Scientist: This site on NF-kappa-B inhibitor-like protein 1 from Lates mixes leucines and alanines with charged side chains, mostly on helices. How does a binder cover the greasy parts while accommodating the charges? We start with a 65-residue minibinder.

Target: AIKKRKTSLMVSNKQKRVWKYVEEGSLLKLKSYLRKHRDLDVNFSQGKRQRSPLHLACCLGDDAVLRLLLKHGTDVLQRDHKGDTALHTAANRALKHGKTGEEDREISWC

Starting binder: MSEAERIIEEVERLVKERFSKGKINPYARHIVIVFEEIVKRYGVPEGKEFYEWLKRKADEDEASQ

Computed backbone of the complex, before any changes:
């Protein structure tokens, strides 16, 4: 008989690895890792802001990582704790950087 | 109205309101990237004019360096 596993609310070690690679902008490591783990669910939410890896990529403005996550089949309609999707996050980043001379690259803001 | 349509309308309003104040970040490419994927998956044709405008701005920014 096949044992049923309880659904976990915790972010797995593999999911934490994906998060780390997105945080770092480690495109080649992320690409290799997602190829290795094609069935990995990357639509998890993490942290106080309950953001997914897709939200993080948009907040950091990392277009290459963003494209890679989209290719993996992320949920583009997923909302964070404020009800923002990745599209909202992308728009907010663009408008934030419209102010002359300011860059906000700290992970804590994302 | 579908959820995808609502999201696009919300974002269009945000961007248009703040663009009228003369401030669109030259890094609009990530908006275009996500927008394209939403349209691809959910078929939201009513955002076509906004998408084409965003794409033009992103292309102009990349050309200007």
């Amino acid at each position: 008989a096949i044992k049923k596993r309880k659904t976990s609310l915790m972010v797995s070690n593999k999911q934490k690895r994906v998060w780390k690679y997105v945080e770092e902008g480690s495109l080649l490591k992320l690409k290799s890792y997602l190829r290795k783990h094609r069935d990995l669910d990357v639509n998890f939410s993490q942290g106080k802001r309950q953001r997914s890896p897709l939200h993080l990529a948009c907040c950091l403005g990392d277009d290459a990582v963003l494209r890679l996550l989209l290719k993996h089949g992320t949920d583009v309609l997923q909302r964070d704790h404020k009800g923002d999707t990745a599209l909202h996050t992308a728009a907010n980043r663009a408008l934030k950087h419209g102010k002359t001379g300011e860059e906000d690259r700290e992970i804590s803001w994302c | 109205m579908s959820e995808a349509e609502r999201i696009i309308e919300e974002v269009e309003r945000l961007v248009k309101e703040r663009f009228s104040k003369g401030k669109i970040n030259p890094y609009a490419r990530h908006i275009v990237i996500v927008f394209e994927e939403i349209v691809k998956r959910y078929g939201v044709p009513e955002g076509k004019e906004f998408y084409e405008w965003l794409k033009r701005k992103a292309d102009e920014d990349e050309a200007s360096q």

Colleague: Its first two helices supply the starting contacts. All structures and binding outcomes here are computed, not measured. Each step is compared with the template, the best design so far.

Scientist: The first step is Ala4Glu/Val15Ile/Glu37Ser. In helix 1, Ala4 and Val15 graze target Leu77 and Ala91, while Glu37 in helix 2 rests on target Leu70.

Colleague: It ranks far lower. All three new residues pack against those same partners, but binder Ile7 loses target Leu77 and binder Arg41 loses target Val76. Serine's weaker helix preference may contribute, though the replacements cannot be separated.

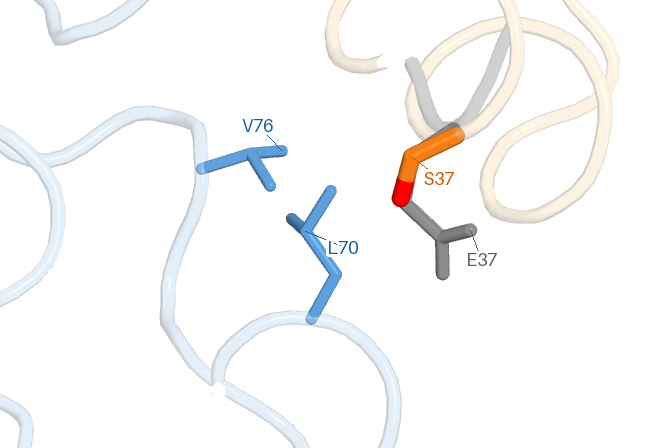
Glu37Ser is shown near target Leu70 and Val76, with the old side chain gray, the new one orange and target residues blue. Each close-up shows one of several predicted models, with close polar atoms joined by dashes; the text follows the consensus of the predictions, so the two can differ.

Scientist: What about Glu10Asp/Tyr42Leu? Glu10 in helix 1 hydrogen-bonds to target His88, and Tyr42 in helix 2 lies against target Leu77.

Colleague: This is computed to be strongly unfavorable. Leu42 keeps its partner, but Asp10 hardly reaches the histidine. Being one carbon shorter probably costs it the hydrogen bond.

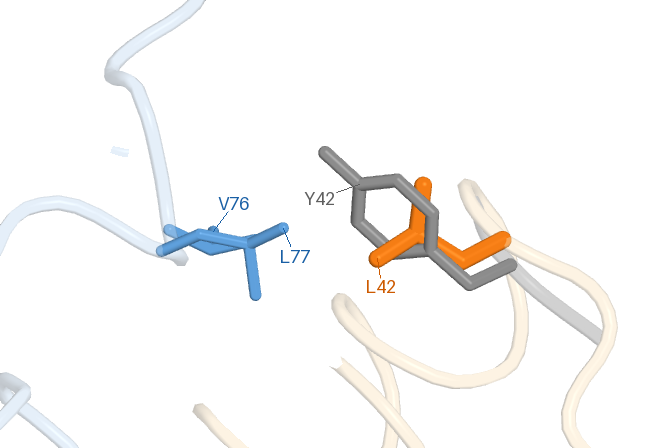
Tyr42Leu is shown beside target Val76 and Leu77.

Scientist: And Pro26Lys/Tyr27Phe, at the start of helix 2? Neither old residue has a steady target contact.

Colleague: The pair ranks higher and becomes the template. Lys26 only brushes target Ala94, and Phe27 has no stable partner. Binder Ile24 and His30 gain target Leu95 and Cys58, while binder Asn25 and Ile31 lose Ala94. The direct contacts don't explain the gain; the neighboring loop may settle differently.

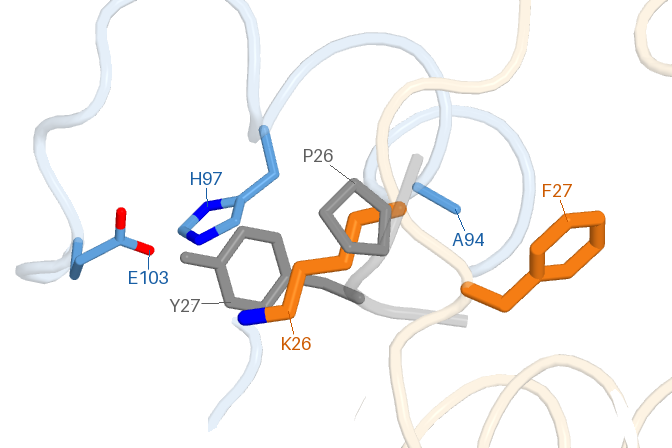
Pro26Lys/Tyr27Phe is shown near target Ala94, His97 and Glu103, with the old binder laid onto the new pose.

Scientist: Next is Glu10Thr/Ile24Val. Glu10 now pairs with target Arg79 as well as His88, and Ile24 in the loop touches target Leu95.

Colleague: That ranks much lower. Thr10 makes neither the salt bridge nor the hydrogen bond, and Val24 has no steady contact. Both shorter residues tried at position 10 lose the bond to His88, suggesting that reach matters, although neither comes alone.

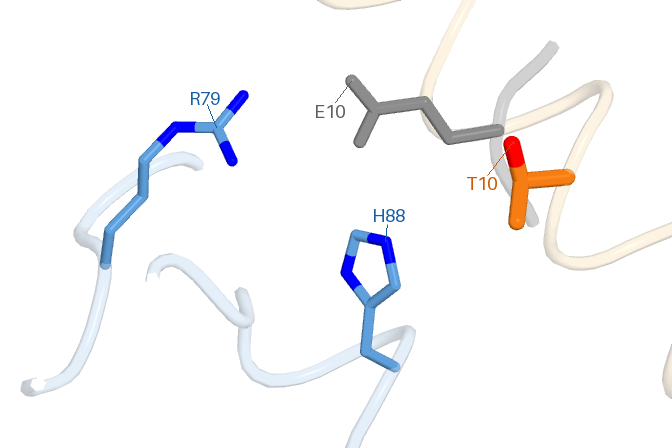
Glu10Thr is shown with target Arg79 and His88.

Scientist: How does Asn25Asp/Ile31Ser/Arg41Glu fare? Asn25 in the loop touches target Gly98. In helix 2, Ile31 covers target Ala90 and Ala91, while Arg41 contacts target Val76 and hydrogen-bonds to the backbone of Leu70 and Thr74.

Colleague: It is computed to be unfavorable. All three new residues make only glancing contacts. Serine probably leaves the nonpolar alanines poorly covered, and glutamate cannot donate hydrogen bonds to backbone carbonyls as arginine can.

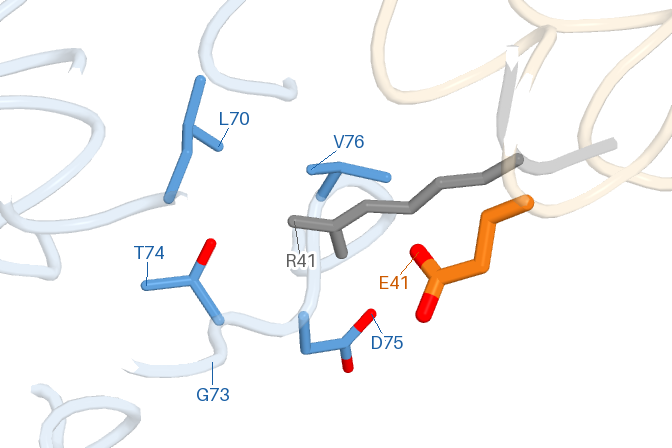
Arg41Glu is shown beside target Leu70, Thr74 and Val76.

Scientist: Consider His30Thr/Phe35Leu, both in helix 2. His30 hydrogen-bonds to the backbone of target Cys58 and also touches Gly61, Ala90 and Arg93. Phe35 sits on target Leu87.

Colleague: The result is computed to be favorable, so both join Lys26 and Phe27 in the template. Thr30 packs against Cys58 and Ala90 and hydrogen-bonds to target Asp63, while Leu35 keeps Leu87. Binder Phe27 gains target Ala94, His97 and Glu103. Threonine offers a methyl for packing and a hydroxyl for the acid, and the smaller residues may let the helix seat better.

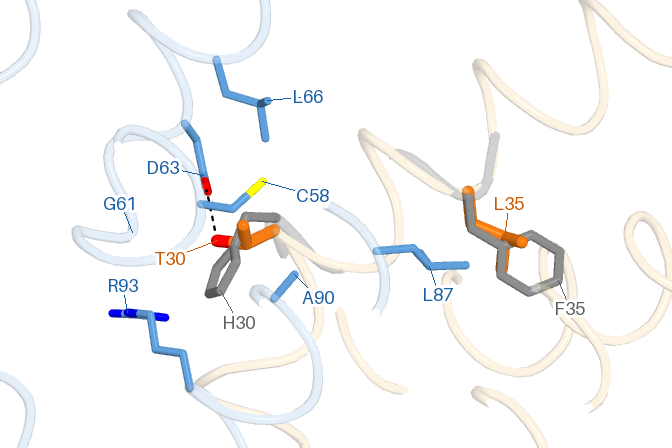
His30Thr/Phe35Leu is shown with target Cys58, Asp63, Leu87 and Ala90.

Scientist: Then comes Thr30Asn/Leu35Phe, replacing the residues on target Cys58, Ala90, Asp63 and Leu87.

Colleague: It ranks lower. Asn30 still bonds to Asp63, but trades Cys58 and Ala90 for target Gly61 and Leu66. Phe35 stays on Leu87, and binder Ile38 loses target Leu77. A hydrogen bond may not make up for threonine's packing, though the restored phenylalanine could also be responsible.

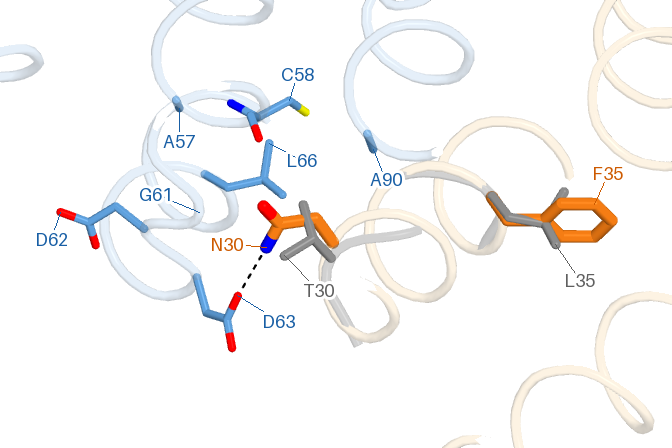
Thr30Asn/Leu35Phe is shown near target Cys58, Gly61, Asp63, Leu66 and Ala90.

Scientist: What of Ile33Val/Leu35Phe? Ile33 in helix 2 spans target Asp63, Leu66 and Arg67, and Leu35 contacts target Leu87.

Colleague: This pair falls below the template in rank. Val33 no longer reaches Asp63, Phe35 only skims Leu87, and binder Ile38 again loses target Leu77. Valine may be too short, or the ring may disturb the helix's fit.

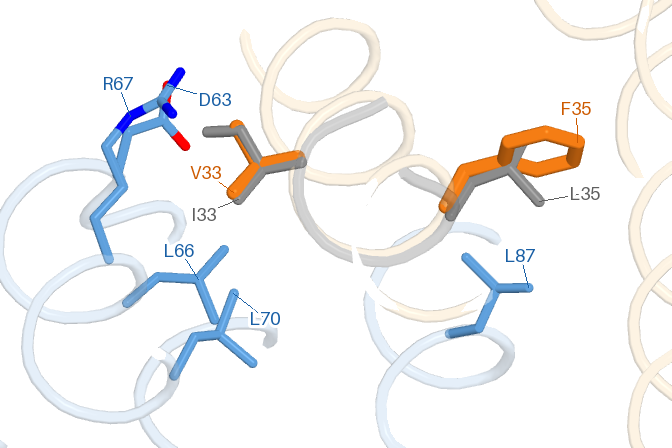
Ile33Val/Leu35Phe is shown with target Asp63, Leu66, Arg67 and Leu87.

Scientist: Take Ile7Leu/Phe19Leu/Phe27Met. In helix 1, Ile7 touches target Leu77, Arg79, Thr85 and His88, and Phe19 covers target Ala94 and Leu95. Phe27 now lies along the target from Arg93 to Glu103.

Colleague: The combination is computed to be highly unfavorable. Leu7 touches only target Thr85 and Leu87, Leu19 has no steady partner, and Met27 retains just Arg93 and Ala94. All remain hydrophobic, so shape is the likely problem, with packing lost in three places.

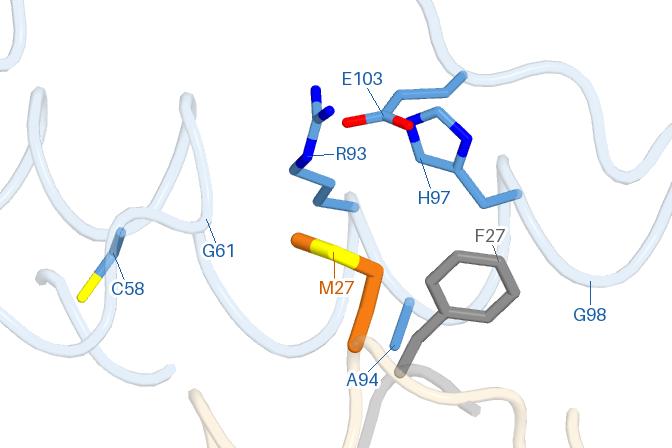
Phe27Met is shown near target Arg93, Ala94, His97 and Glu103.

Scientist: And Ile7Leu/Thr30Gln? Ile7 has those four partners, while Thr30 meets target Cys58, Ala90 and Asp63.

Colleague: A lower rank follows. Leu7 shifts as before. Gln30 hydrogen-bonds to Asp63 and the backbone of target Gly61, but leaves Cys58 and Ala90. The extra bond apparently cannot repay the packing lost at the two positions.

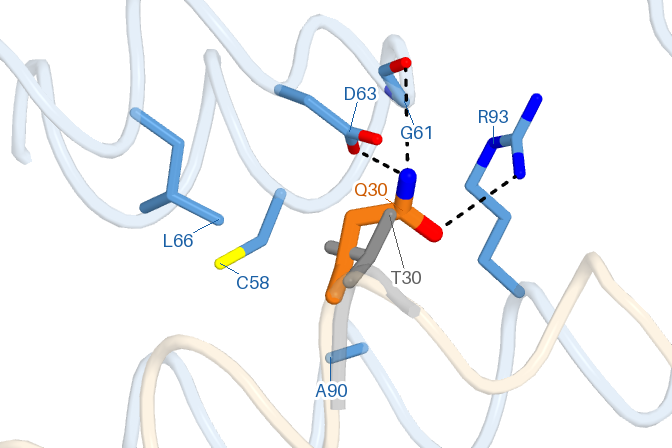
Thr30Gln is shown with target Cys58, Gly61, Asp63 and Ala90.

Scientist: What happens with Thr30Tyr/Ile31Trp? Between them, the old residues cover target Cys58, Ala90 and Ala91 and bond to Asp63.

Colleague: The design ranks far lower. Tyr30 bonds to the backbone of target Gly61 instead of Asp63, and Trp31 adds target Ala94, but binder Phe27 loses target His97 and Glu103. Two adjacent bulky rings probably keep the helix from sitting closely.

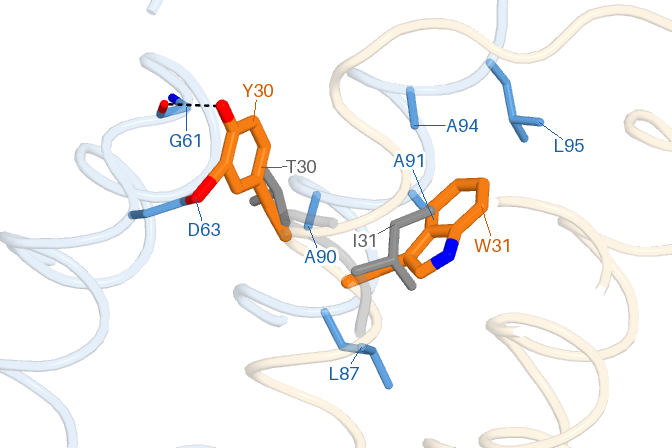
Thr30Tyr/Ile31Trp is shown near target Gly61, Asp63, Ala90, Ala91 and Ala94.

Scientist: Now Ile8Pro/Lys23Ala. Ile8 in helix 1 grazes target Leu87, and Lys23 in the loop grazes target Gly98.

Colleague: It ranks about level, so the template stays. Neither new residue has a steady contact. The pose shifts: binder Glu3 and Ile7 lose contacts, while binder Phe19, Lys26 and Phe27 gain some. Proline usually disrupts a helix, but here the gains may offset the losses.

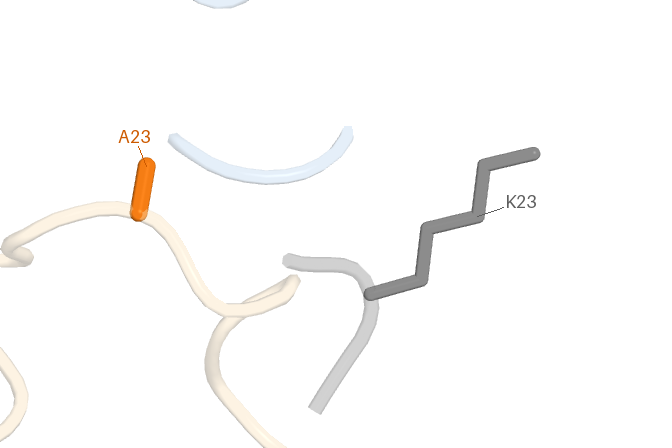
Lys23Ala is shown with the old binder laid onto the new pose and no target residue close enough to draw.

Scientist: How about Val11Arg/Glu37Asp? Val11 in helix 1 nestles against target Leu87 and His88, and Glu37 rests on target Leu70.

Colleague: That is computed to be unfavorable. Asp37 keeps Leu70, but Arg11 finds no stable partner. The pose moves, and binder Glu3 loses its salt bridge to target Arg79. A long, charged residue probably fits poorly in valine's compact space.

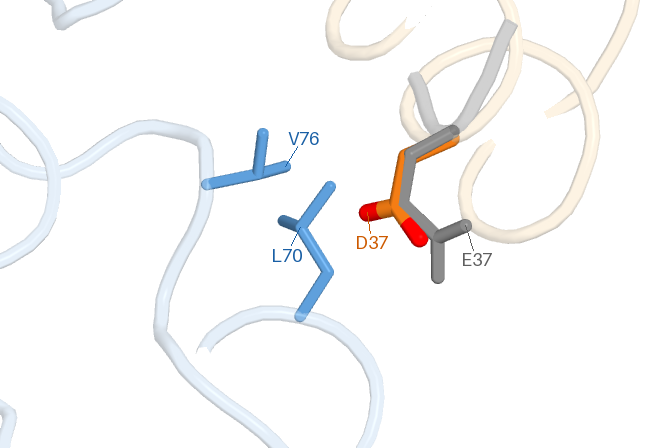
Glu37Asp is shown beside target Leu70 and Val76.

Scientist: Another step is Glu3Leu/Ala4Gly/Ile33Val. Glu3 in helix 1 forms that salt bridge, Ala4 now packs against target Leu77, and Ile33 spans target Asp63, Leu66 and Arg67.

Colleague: Its rank is much lower. Leu3 scarcely touches the target, Gly4 loses Leu77, and Val33 loses Asp63. Glycine may also loosen the helix, so several causes are plausible.

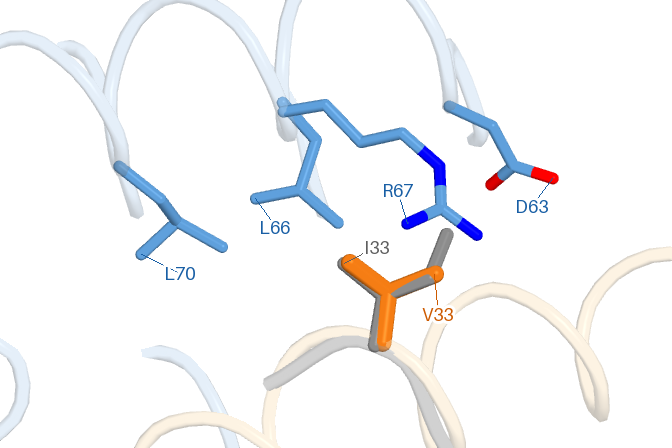
Ile33Val is shown with target Asp63, Leu66 and Arg67.

Scientist: What do the predictions say of Val11Phe/Phe27Lys? Val11 contacts target Leu87 and His88, and Phe27 has its broad patch, including target Arg93 and His97.

Colleague: The pair is computed to be very unfavorable. Phe11 trades His88 for target Ala91. Lys27 bonds to the backbone of target Gly61, but covers less of the patch and brings positive charge close to Arg93. Repulsion and lost packing probably both count.

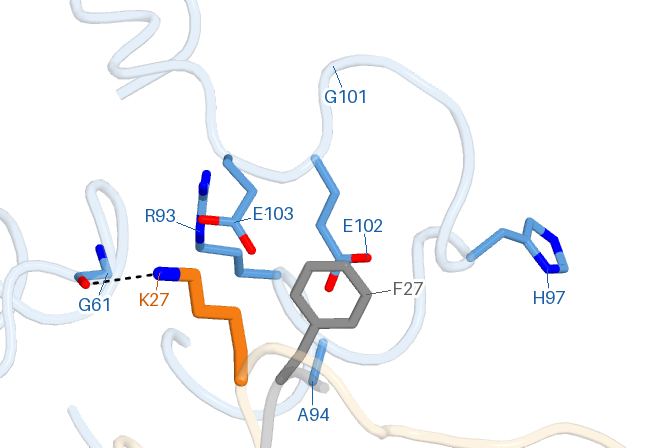
Phe27Lys is shown near target Gly61, Arg93, Ala94 and His97.

Scientist: And Ile7Leu/Thr30Asn? Ile7 touches target Leu77, Arg79, Thr85 and His88, and Thr30 meets target Cys58, Ala90 and Asp63.

Colleague: This ranks lower. Leu7 again touches only Thr85 and target Leu87. Asn30 moves to target Gly61 and Leu66, this time without bonding to Asp63. Every replacement tried for Thr30 gives up Cys58 and Ala90, which suggests that its compact, branched shape suits the spot.

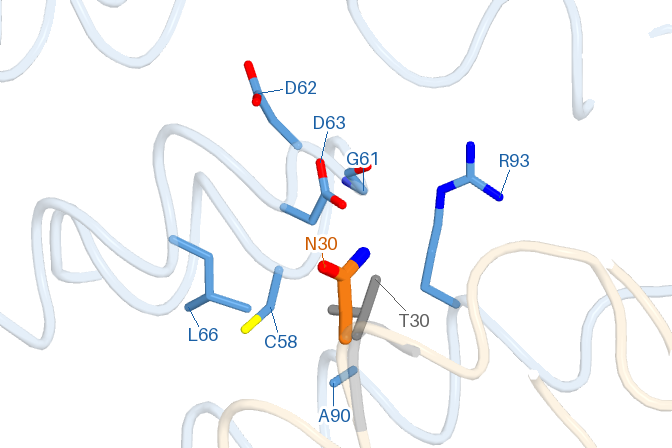
Thr30Asn is shown with target Cys58, Gly61, Asp63, Leu66 and Ala90.

Scientist: What about Phe19Met/Arg41Leu/Pro45Glu? Phe19 covers target Ala94 and Leu95, Arg41 has its backbone bonds and contact with target Val76, and Pro45 in helix 3 has no steady partner.

Colleague: It ranks higher and becomes the template. Met19 keeps both partners, Leu41 just brushes Val76, and Glu45 makes no steady contact. The pose shifts, costing binder Glu3 and Ile7 contacts, while binder Ile24 and Asn25 gain hydrogen bonds to target His97 and Ala94. Flexible methionine may accommodate that shift, but no single replacement can take the credit. Arg41's bonds appear dispensable in this pose.

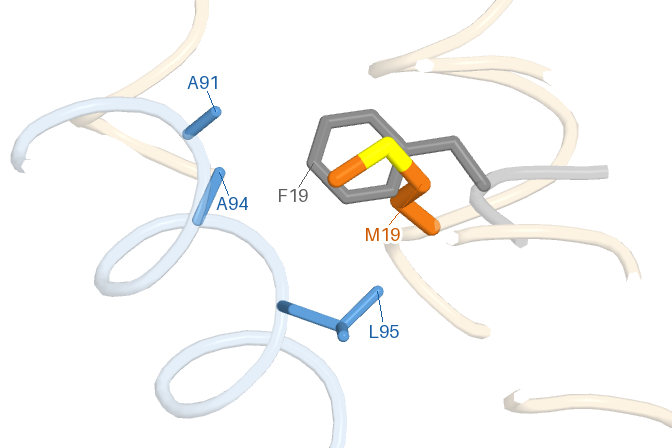
Phe19Met is shown beside target Ala91, Ala94 and Leu95.

Scientist: Which design is best overall?

Colleague: That last one, carrying Phe19Met/Pro26Lys/Tyr27Phe/His30Thr/Phe35Leu/Arg41Leu/Pro45Glu. It ranks far higher than the start, and its interface is predicted with confidence.

Final binder: MSEAERIIEEVERLVKERMSKGKINKFARTIVIVLEEIVKLYGVEEGKEFYEWLKRKADEDEASQ

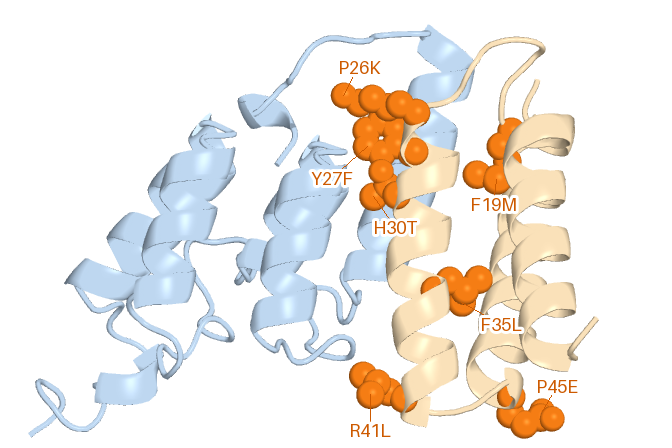
The whole final complex is shown with the target pale blue, the binder pale orange and side chains that differ from the start as orange spheres.

Scientist: So what does this target want from a binder?

Colleague: The predictions favor a mostly nonpolar face on helix 2, with binder Ile31, Ile33, Val34, Leu35, Ile38 and Tyr42 covering target Leu66, Val76, Leu77, Leu87, Ala90 and Ala91. They favor phenylalanine at 27 against target Arg93, Ala94 and His97, and a small hydrogen-bonding residue at 30 between target Cys58 and Asp63. Position 19 suits a hydrophobe that reaches target Leu95, while the loop supplies hydrogen bonds.

In the final pose, helix 3 also contributes: binder Phe50 and Trp53 cover target His88 and Ala91, and binder Asp61 pairs with target Lys99. The early helix 1 contacts matter in the earlier poses, it seems, but no longer carry the interface.

Since every step combines replacements, the warnings are inferences. The predictions disfavor bulky rings at 30 and 31 together, serine at 31, positive charge at 27, and shortening 33. While helix 1 is engaged, they also disfavor leucine at 7, shorter residues at 10 and large ones at 11.